# Substitutions in a minibinder against a calcineurin-like phosphoesterase domain-containing protein

Target sequence: MEKNIYFLSDAHLGSLAIPHARTQERRLVRFLDSIKEKASAIYLLGDMFDFWDEYRYVVPKGFTRFLGKLSELTDDGVEVHFFTGNHDVWTYGYLEKECGVIVHKAPITTELYGKIFYLAHGDGLGDPDPMFRFLRRVFHNRCCQRLLNFVHPRWGMALGLNWAKHSRLKRIDGKEVPFMGEEKEYLVRFAQEYQCNHPDIDYLLFGHRHIELDITINKTARMLILGDWISQFTYAVFDGEHLLLGQYVEGESKF

Starting binder sequence: MLEIIKLLIDPETGEYAFIVRVEGTTLVALFFDEDDGLDYARAQMRFYRSEGWRKLEFRYRTVNQ

Predicted complex (target, then binder):
């Protein structure tokens, strides 16, 4: 019997804008623990950290339980894939070496149990906002990454965490860009065009938008957006035959 | 309640969509093939029952008839 493959994203651990940071991390860890015996692979589709920057001799503190759980999973033979999002671009080997995860800094196409998956965080894919596209180019520029790491970690982390806090507070306070309908959602349009040009793709999965979506596109493929691990706690699970959205619930009846 | 909803989306071609949803949640999946929608709905039922949802019932209904 095939073990399951799990997909989740957008926990934004360590956010200064989200209350109860310890509870958020512990909930994610409990979920990962609950699927440990069921999973052959776990795909973390970006923005697991609200801001993450690796310096030569230091990494951000505050994630011991999460990092420890990732290490435990990979030590037990679960394949863990970690995609960078727009908040945690600045990874340079620590996660791979210390946690045993496989880091992806760009979208991938891969075959899982005979089905073709396109996996991406979704940042910069068809987004019309020119300021977002400019910032994304800056964040992915190697010279800019090196300049950020030249800054003393105290100041570098302060800048990154406060930038992320400001961005998050706008979304929380109702200034979040709302889902504009399936026809107007730019990730849906991107997925439709991409699948048309790569018709062997069965599933396209994204994070980034913090919405739950599961739709058939081009009559033949399915496109999913994974929601978040801030308020929705949704994930996808693939058993080799069916790809399903689920929601992690604690202490109350499920559905 | 997990339900599959058959919805007429193009009266000129007779094309249908099949929406799989769970009442009281935002979990919705959209298909254009009835067998795909039913297969998905049955898989969702099995999955959520295995996760402890013991009273999740199934319904098929049609809209626009």
């Amino acid at each position: 019997m095939e073990k399951n493959i799990y997909f989740l994203s957008d926990a934004h651990l360590g956010s200064l804008a989200i209350p109860h940071a310890r509870t958020q991390e512990r909930r994610l860890v409990r979920f990962l623990d609950s699927i440990k015996e069921k999973a052959s692979a776990i795909y973390l589709l970006g923005d697991m950290f609200d801001f993450w920057d690796e310096y030569r001799y230091v990494v951000p503190k505050g994630f011991t339980r999460f990092l420890g759980k990732l290490s435990e999973l990979t030590d037990d033979g679960v394949e863990v894939h970690f995609f960078t999002g727009n908040h945690d671009v600045w990874t340079y080997g620590y996660l791979e070496k210390e946690c045993g995860v496989i880091v992806h800094k760009a979208p991938i196409t891969t075959e899982l149990y005979g089905k073709i998956f396109y996996l991406a965080h979704g940042d910069g894919l068809g987004d019309p906002d020119p300021m977002f596209r400019f910032l994304r180019r800056v964040f992915h520029n190697r010279c800019c990454q090196r300049l950020l790491n030249f800054v003393h970690p105290r100041w570098g982390m302060a800048l990154g965490l406060n930038w992320a806090k400001h961005s998050r507070l706008k979304r929380i306070d109702g200034k979040e860009v709302p889902f504009m309908g399936e026809e107007k959602e730019y990730l849906v349009r991107f997925a439709q065009e991409y699948q048309c040009n790569h018709p062997d793709i069965d599933y396209l999965l994204f994070g980034h938008r913090h919405i739950e979506l599961d739709i058939t596109i081009n009559k033949t493929a399915r496109m999913l957006i994974l929601g978040d691990w801030i308020s929705q706690f949704t994930y996808a699970v693939f058993d080799g035959e069916h790809l399903l959205l689920g929601q992690y619930v604690e202490g109350e009846s499920k559905f | 309640m997990l339900e599959i909803i058959k919805l007429l989306i193009d009266p000129e071609t007779g094309e249908y969509a099949f929406i799989v949803r769970v009442e009281g949640t935002t979990l919705v999946a959209l298909f254009f093939d009835e067998d795909d929608g039913l297969d998905y709905a049955r898989a969702q039922m099995r999955f959520y029952r295995s996760e402890g949802w013991r009273k999740l019932e199934f319904r098929y209904r049609t809209v626009n008839q």

All structures described here, and all gains, losses and neutral effects, were computational estimates rather than measurements.

## Round 1: Phe31Ala

It appeared that Phe31Ala left the binder's predicted affinity far lower. Phe31, on the binder's third strand, had rested against the target's Arg222, and with alanine no reliable complex could be modelled. A flat, hydrophobic ring suits arginine through stacking and cation–π attraction, which a methyl group presumably could not replace. The starting design remained the incumbent.

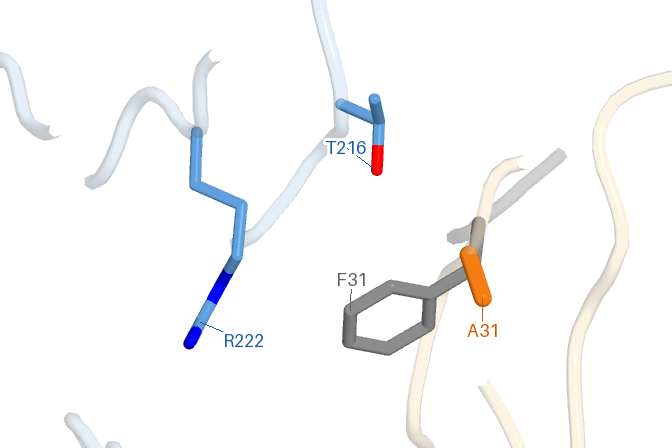
Phe31Ala beside target Thr216 and Arg222, with the old side chain gray, the new one orange and the target's residues blue. Dashes in these pictures mark polar contacts in a single prediction; a bond that most other predictions lack is treated as absent in the text.

## Round 2: Phe31Gln and Tyr48Trp

Phe31Gln with Tyr48Trp gave what was predicted to be a worse binder, and was dropped. The pair removed the ring beside target Arg222 and enlarged a residue on the binder's first helix that had only grazed target Leu245 and Gly246. The variant's binding mode was uncertain, and the loss could not be assigned to either substitution alone.

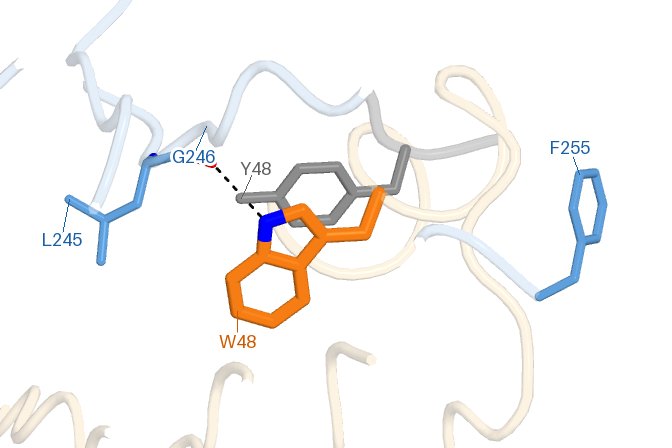
Tyr48Trp with target Leu245, Gly246 and Phe255.

## Round 3: Phe31Trp

Against the incumbent, the computed outcome for Phe31Trp was a wash. Tryptophan lay against target Arg222 as phenylalanine had, suggesting that either hydrophobic aromatic face served and that extra ring area added little. Phe31 stayed.

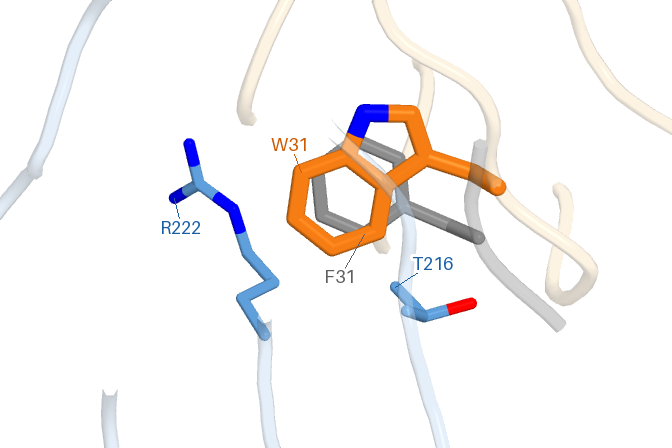
Phe31Trp with target Thr216 and Arg222.

## Round 4: Ala29Ser

Incorporating Ala29Ser was predicted to boost affinity. On the binder's third strand, alanine had sat against target Asp214. Serine kept that contact and added a hydrogen bond, plausibly because its hydroxyl offered the carboxylate a donor with little extra bulk.

Binder Tyr40 switched its hydrogen bond from Asp214 to the backbone of target Leu245. Binder Thr26 gained a hydrogen bond to target Gln247, while binder Ala43 lost its packing against target Leu244. This variant became the incumbent.

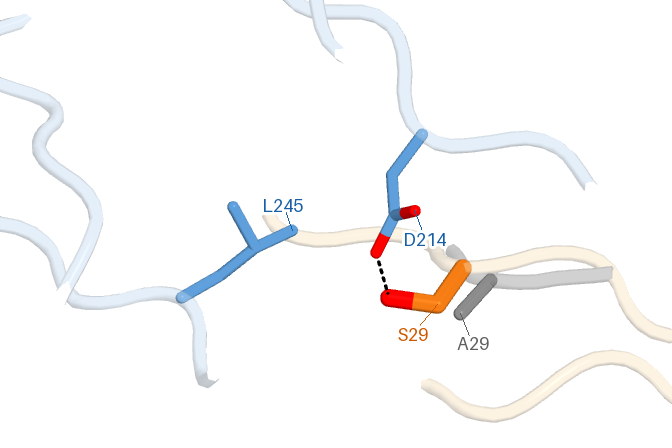
Ala29Ser with target Asp214 and Leu245.

## Round 5: Leu27Thr and Asp39His

With Leu27Thr and Asp39His, the design was expected to bind about as strongly as the incumbent. In a binder loop, threonine retained leucine's contacts with target Leu245 and Gly246 but lost Gln247. On the helix, histidine removed a negative charge near target Glu241, yet surrendered aspartate's hydrogen bond and close packing with target His242. Relief of repulsion may have offset the lost contacts. Neither substitution was kept.

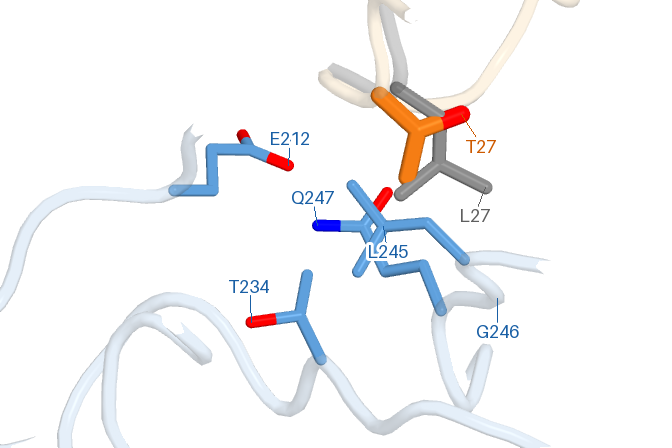
Leu27Thr with target Glu212, Thr234, Leu245, Gly246 and Gln247.

## Round 6: Leu30Ile

Predicted affinity after Leu30Ile was improved. Both residues paired the binder's third strand with the target through backbone hydrogen bonds to its Asp214 and Thr216, and both leaned on its Ile215. Elsewhere, binder Phe32 gained packing against Ile215, and binder Tyr48 against target Gly246. Because β-branched residues favor extended conformations, isoleucine may have steadied the paired strand. It joined Ser29 in the incumbent.

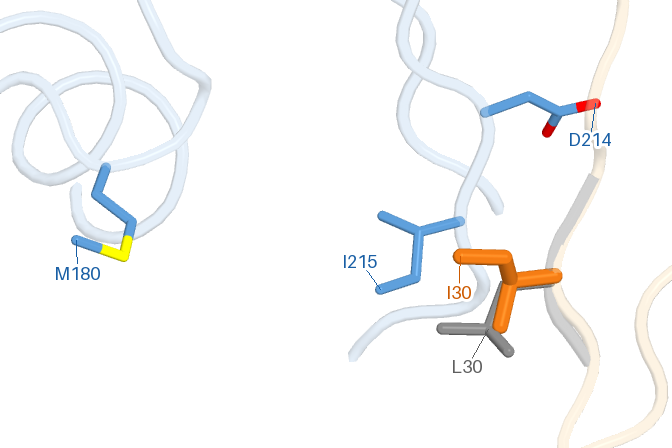
Leu30Ile with target Met180, Asp214 and Ile215.

## Round 7: Phe32Trp and Gln44Ile

Phe32Trp and Gln44Ile together seemed to leave modelled affinity lower. Tryptophan preserved the binder loop's contacts with target Ile215 and Thr216 and added a hydrogen bond to the latter's backbone. On the helix, however, isoleucine could not reproduce glutamine's hydrogen bond to the backbone of target Leu245, and binder Phe47 and Tyr48 also lost contacts. A loosened helix may have outweighed the new bond, although the substitutions were not tested separately. Both were discarded.

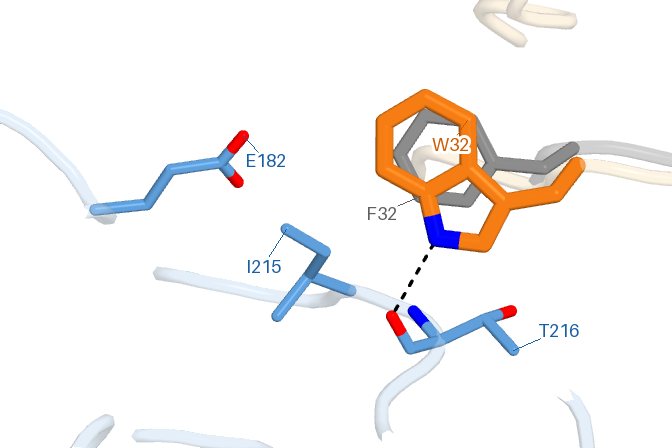
Phe32Trp with target Glu182, Ile215 and Thr216.

## Round 8: Glu51Gln and Trp53Asn

Glu51Gln with Trp53Asn was, by prediction, probably a neutral change. Glutamine gave up the binder helix's salt bridge to target Lys38, and asparagine lost the following loop's contact with target Val249. Binder Tyr48 also lost its contacts with target Gly246 and Gln247. These interactions apparently contributed little on balance, and the incumbent stood.

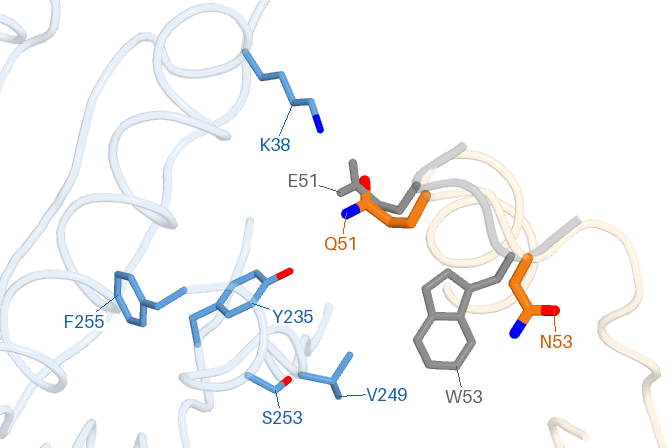
Glu51Gln and Trp53Asn with target Lys38, Tyr235, Val249, Ser253 and Phe255.

## Round 9: Phe47Tyr

Relative to the incumbent, the predicted result of Phe47Tyr was roughly a draw. Either ring extended from the binder's helix onto target Tyr235, Val237 and Leu244. The added hydroxyl formed a hydrogen bond with Tyr235, which perhaps only repaid the cost of taking it out of water. Phe47 was retained.

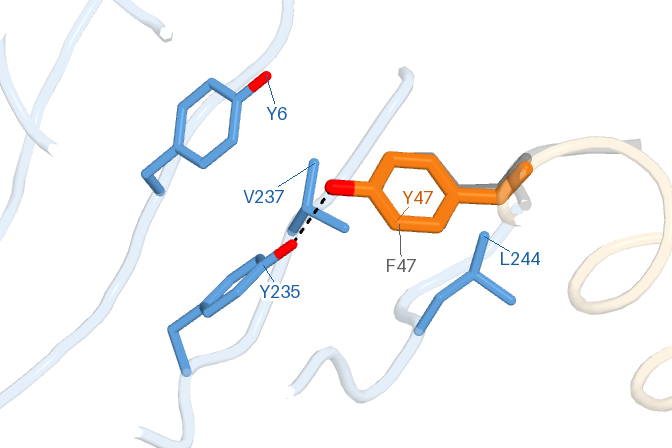
Phe47Tyr with target Tyr6, Tyr235, Val237 and Leu244.

## Round 10: Phe31Leu

Introducing Phe31Leu was predicted to reduce affinity sharply. Without the ring that had met target Arg222, the binder could not be placed with confidence. Leucine is sizeable and nonpolar but has no flat π surface, so hydrophobicity alone seemed insufficient at this strand position. The substitution was rejected.

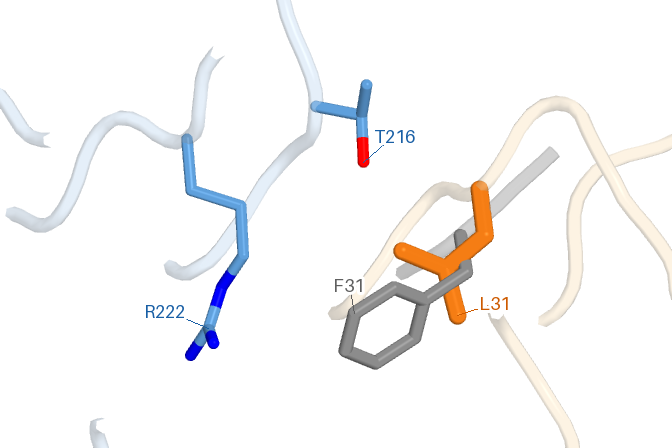
Phe31Leu with target Thr216 and Arg222.

## Round 11: Ala43Tyr

On evaluation, Ala43Tyr was expected to bind more weakly than the incumbent. Alanine on the binder's helix had touched target His242, whereas tyrosine also reached target Leu244 and Asp239, hydrogen-bonding to the latter.

Its neighbors fared less well: binder Asp39 lost packing with His242, binder Gln44 its hydrogen bond to target Leu245, and binder Phe47 its contact with target Tyr235. The bulky ring may have disturbed the seating of the helix. Ala43 stayed.

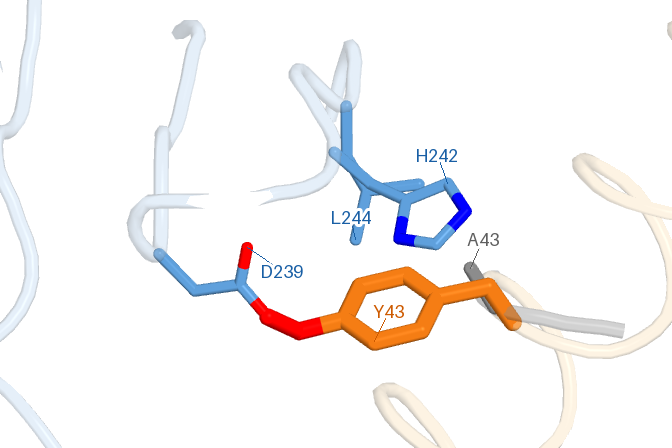
Ala43Tyr with target Asp239, His242 and Leu244.

## Round 12: Gln44Asp

Computed affinity after Gln44Asp was greatly reduced. Glutamine had reached from the binder's helix to hydrogen-bond with the backbone of target Leu245, and the variant yielded no dependable bound structure. Aspartate is shorter, charged and lacks an amide donor, so it probably could not keep that bond and was poorly suited to the nonpolar surroundings. The incumbent was unchanged.

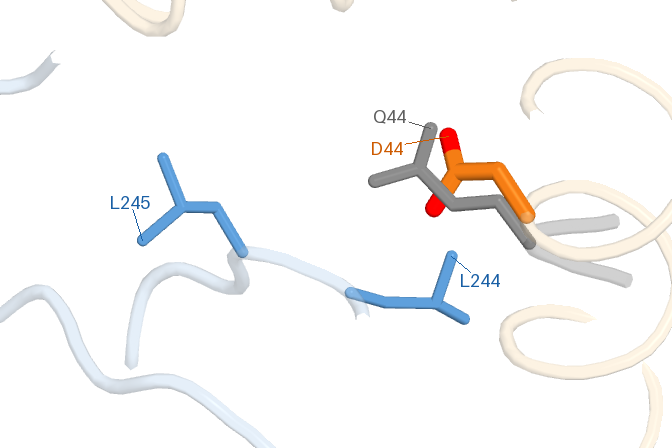
Gln44Asp with target Leu244 and Leu245.

## Round 13: Phe31His and Gly52Gln

It appeared that Phe31His with Gly52Gln left predicted affinity lower. Histidine lost the packing against target Arg222 and merely brushed target Thr216. Glutamine, replacing a loop glycine with no stable partner, scarcely reached target Tyr235.

The binder's helix gained some packing, but its Tyr48 lost contacts, and binder Ser29 lost its hydrogen bond to target Asp214. The smaller, more polar ring was a plausible cause, though Gly52Gln could have contributed. Neither was carried forward.

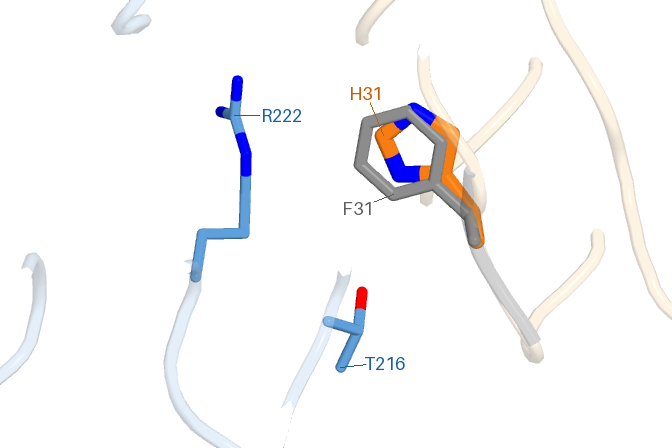
Phe31His with target Thr216 and Arg222.

## Round 14: Thr25Lys

Thr25Lys was computed to be a roughly neutral substitution. In this binder loop, threonine had rested on target Gln247, whereas lysine hydrogen-bonded to that residue's backbone and formed a salt bridge with target Glu252. Other contacts were both gained and lost. Restraining and desolvating a flexible lysine may have cancelled the benefit of the ion pair, and Thr25 remained.

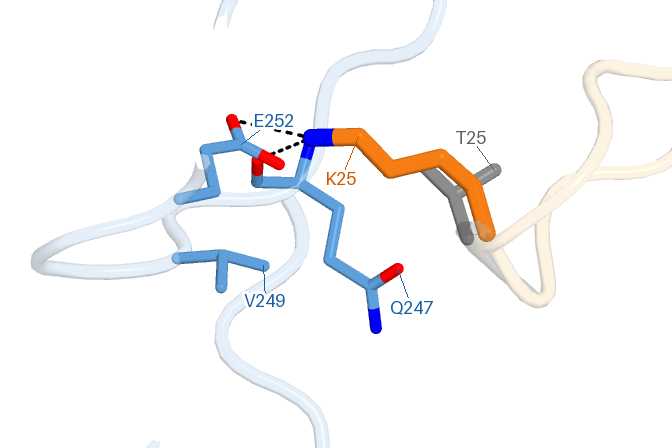
Thr25Lys with target Gln247, Val249 and Glu252.

## Round 15: Trp53Arg

With the incumbent as the comparison, the modelled outcome for Trp53Arg was a wash. Tryptophan's contact with target Val249 disappeared, arginine found no lasting partner, and contacts elsewhere rearranged. As in round 8, this loop's aromatic residue seemed dispensable, but its replacement brought no advantage and was not adopted.

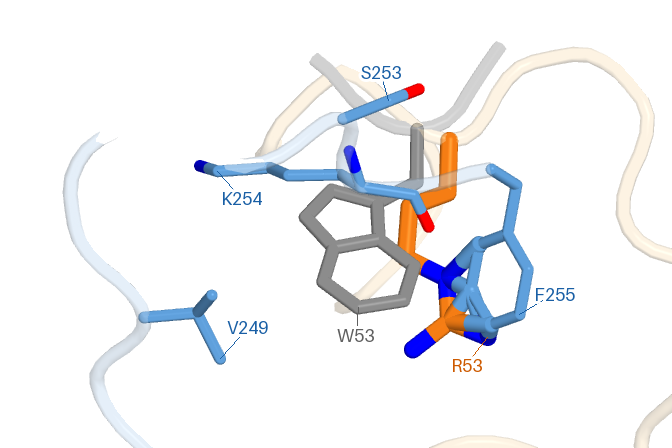
Trp53Arg with target Val249, Ser253, Lys254 and Phe255.

## Round 16: Leu27Met and Phe31Leu

Incorporating Leu27Met and Phe31Leu was expected to reduce affinity severely. Binder Leu27 had lain along target Leu245, Gly246 and Gln247, and Phe31 against target Arg222, but the variant gave no trustworthy complex for comparison. Phe31Leu alone had produced a large predicted loss, so it probably sufficed here, and methionine did not rescue it. The pair was set aside.

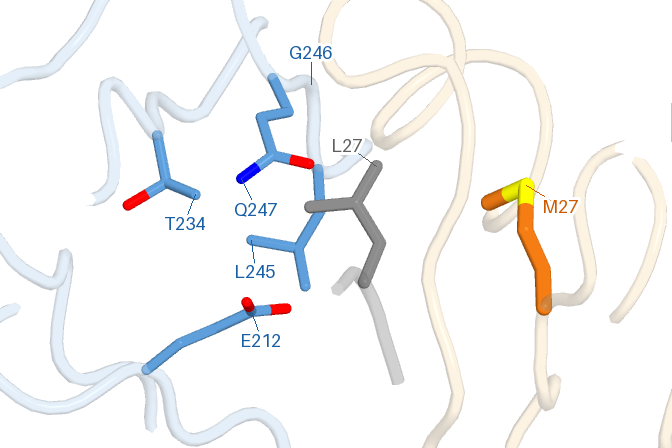
Leu27Met, laid onto the earlier design's pose, with target Glu212, Thr234, Leu245, Gly246 and Gln247.

## Round 17: Met45Leu and Tyr48Leu

With Met45Leu and Tyr48Leu, the design was predicted to bind more strongly than the incumbent. Both lay on the binder's helix, where position 45 made no persistent target contact before or after. Leu48 only skimmed target Leu245, giving up tyrosine's packing against target Gly246 and hydrogen bond to the backbone of target Gln247.

Binder Gln44 gained packing against target Leu244 and Leu245, and binder Glu51 a backbone hydrogen bond to target Lys254, while binder Thr25, Tyr40 and Phe47 lost contacts. These exchanges did not clearly explain the gain. The leucines may have improved the helix's stability or seating, but neither could be credited alone. Both were kept.

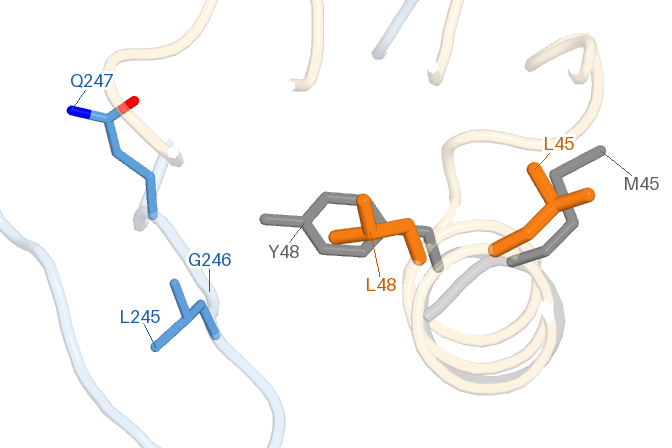
Tyr48Leu and Met45Leu with target Leu245, Gly246 and Gln247.

## Ala29Ser, Leu30Ile, Met45Leu and Tyr48Leu combined

The best design of the series carried these four substitutions and was predicted to bind far better than the starting design.

Final binder sequence: MLEIIKLLIDPETGEYAFIVRVEGTTLVSIFFDEDDGLDYARAQLRFLRSEGWRKLEFRYRTVNQ

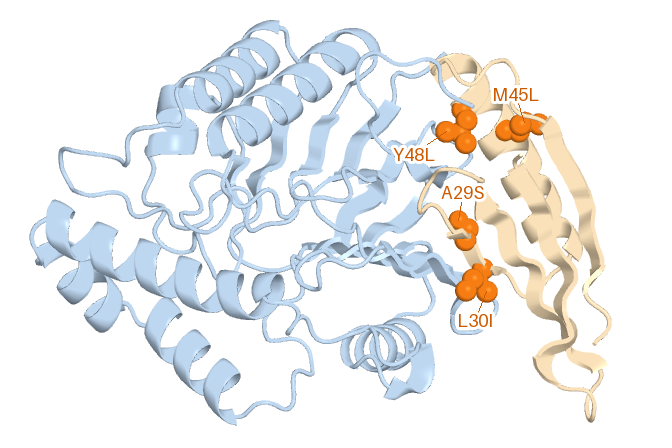
The whole final complex, with the target pale blue, the binder pale orange and the side chains that differ from the start as orange spheres.

## What the target asked of a binder

The predictions favored a binder strand paired with the target's backbone at Asp214 and Thr216. Along that strand they preferred a small hydroxyl donor at 29 for Asp214, isoleucine at 30 against target Ile215, and phenylalanine or tryptophan at 31 against target Arg222. Binder Phe32 extended the packing, while binder Thr26 and Leu27 met the target around Gln247.

On the binder's helix, they favored a small residue at 43, glutamine at 44 to reach the backbone of target Leu245, and leucines together at 45 and 48. Binder Tyr40 and an aromatic ring at 47 covered target Leu244, whereas binder positions 25, 51 and 53 tolerated the changes tried.

The predictions argued against small, aliphatic or polar replacements at 31, tyrosine's bulk at 43 and aspartate at 44. An added hydrogen bond or salt bridge was no assurance of a predicted gain, especially when neighboring contacts were lost with it.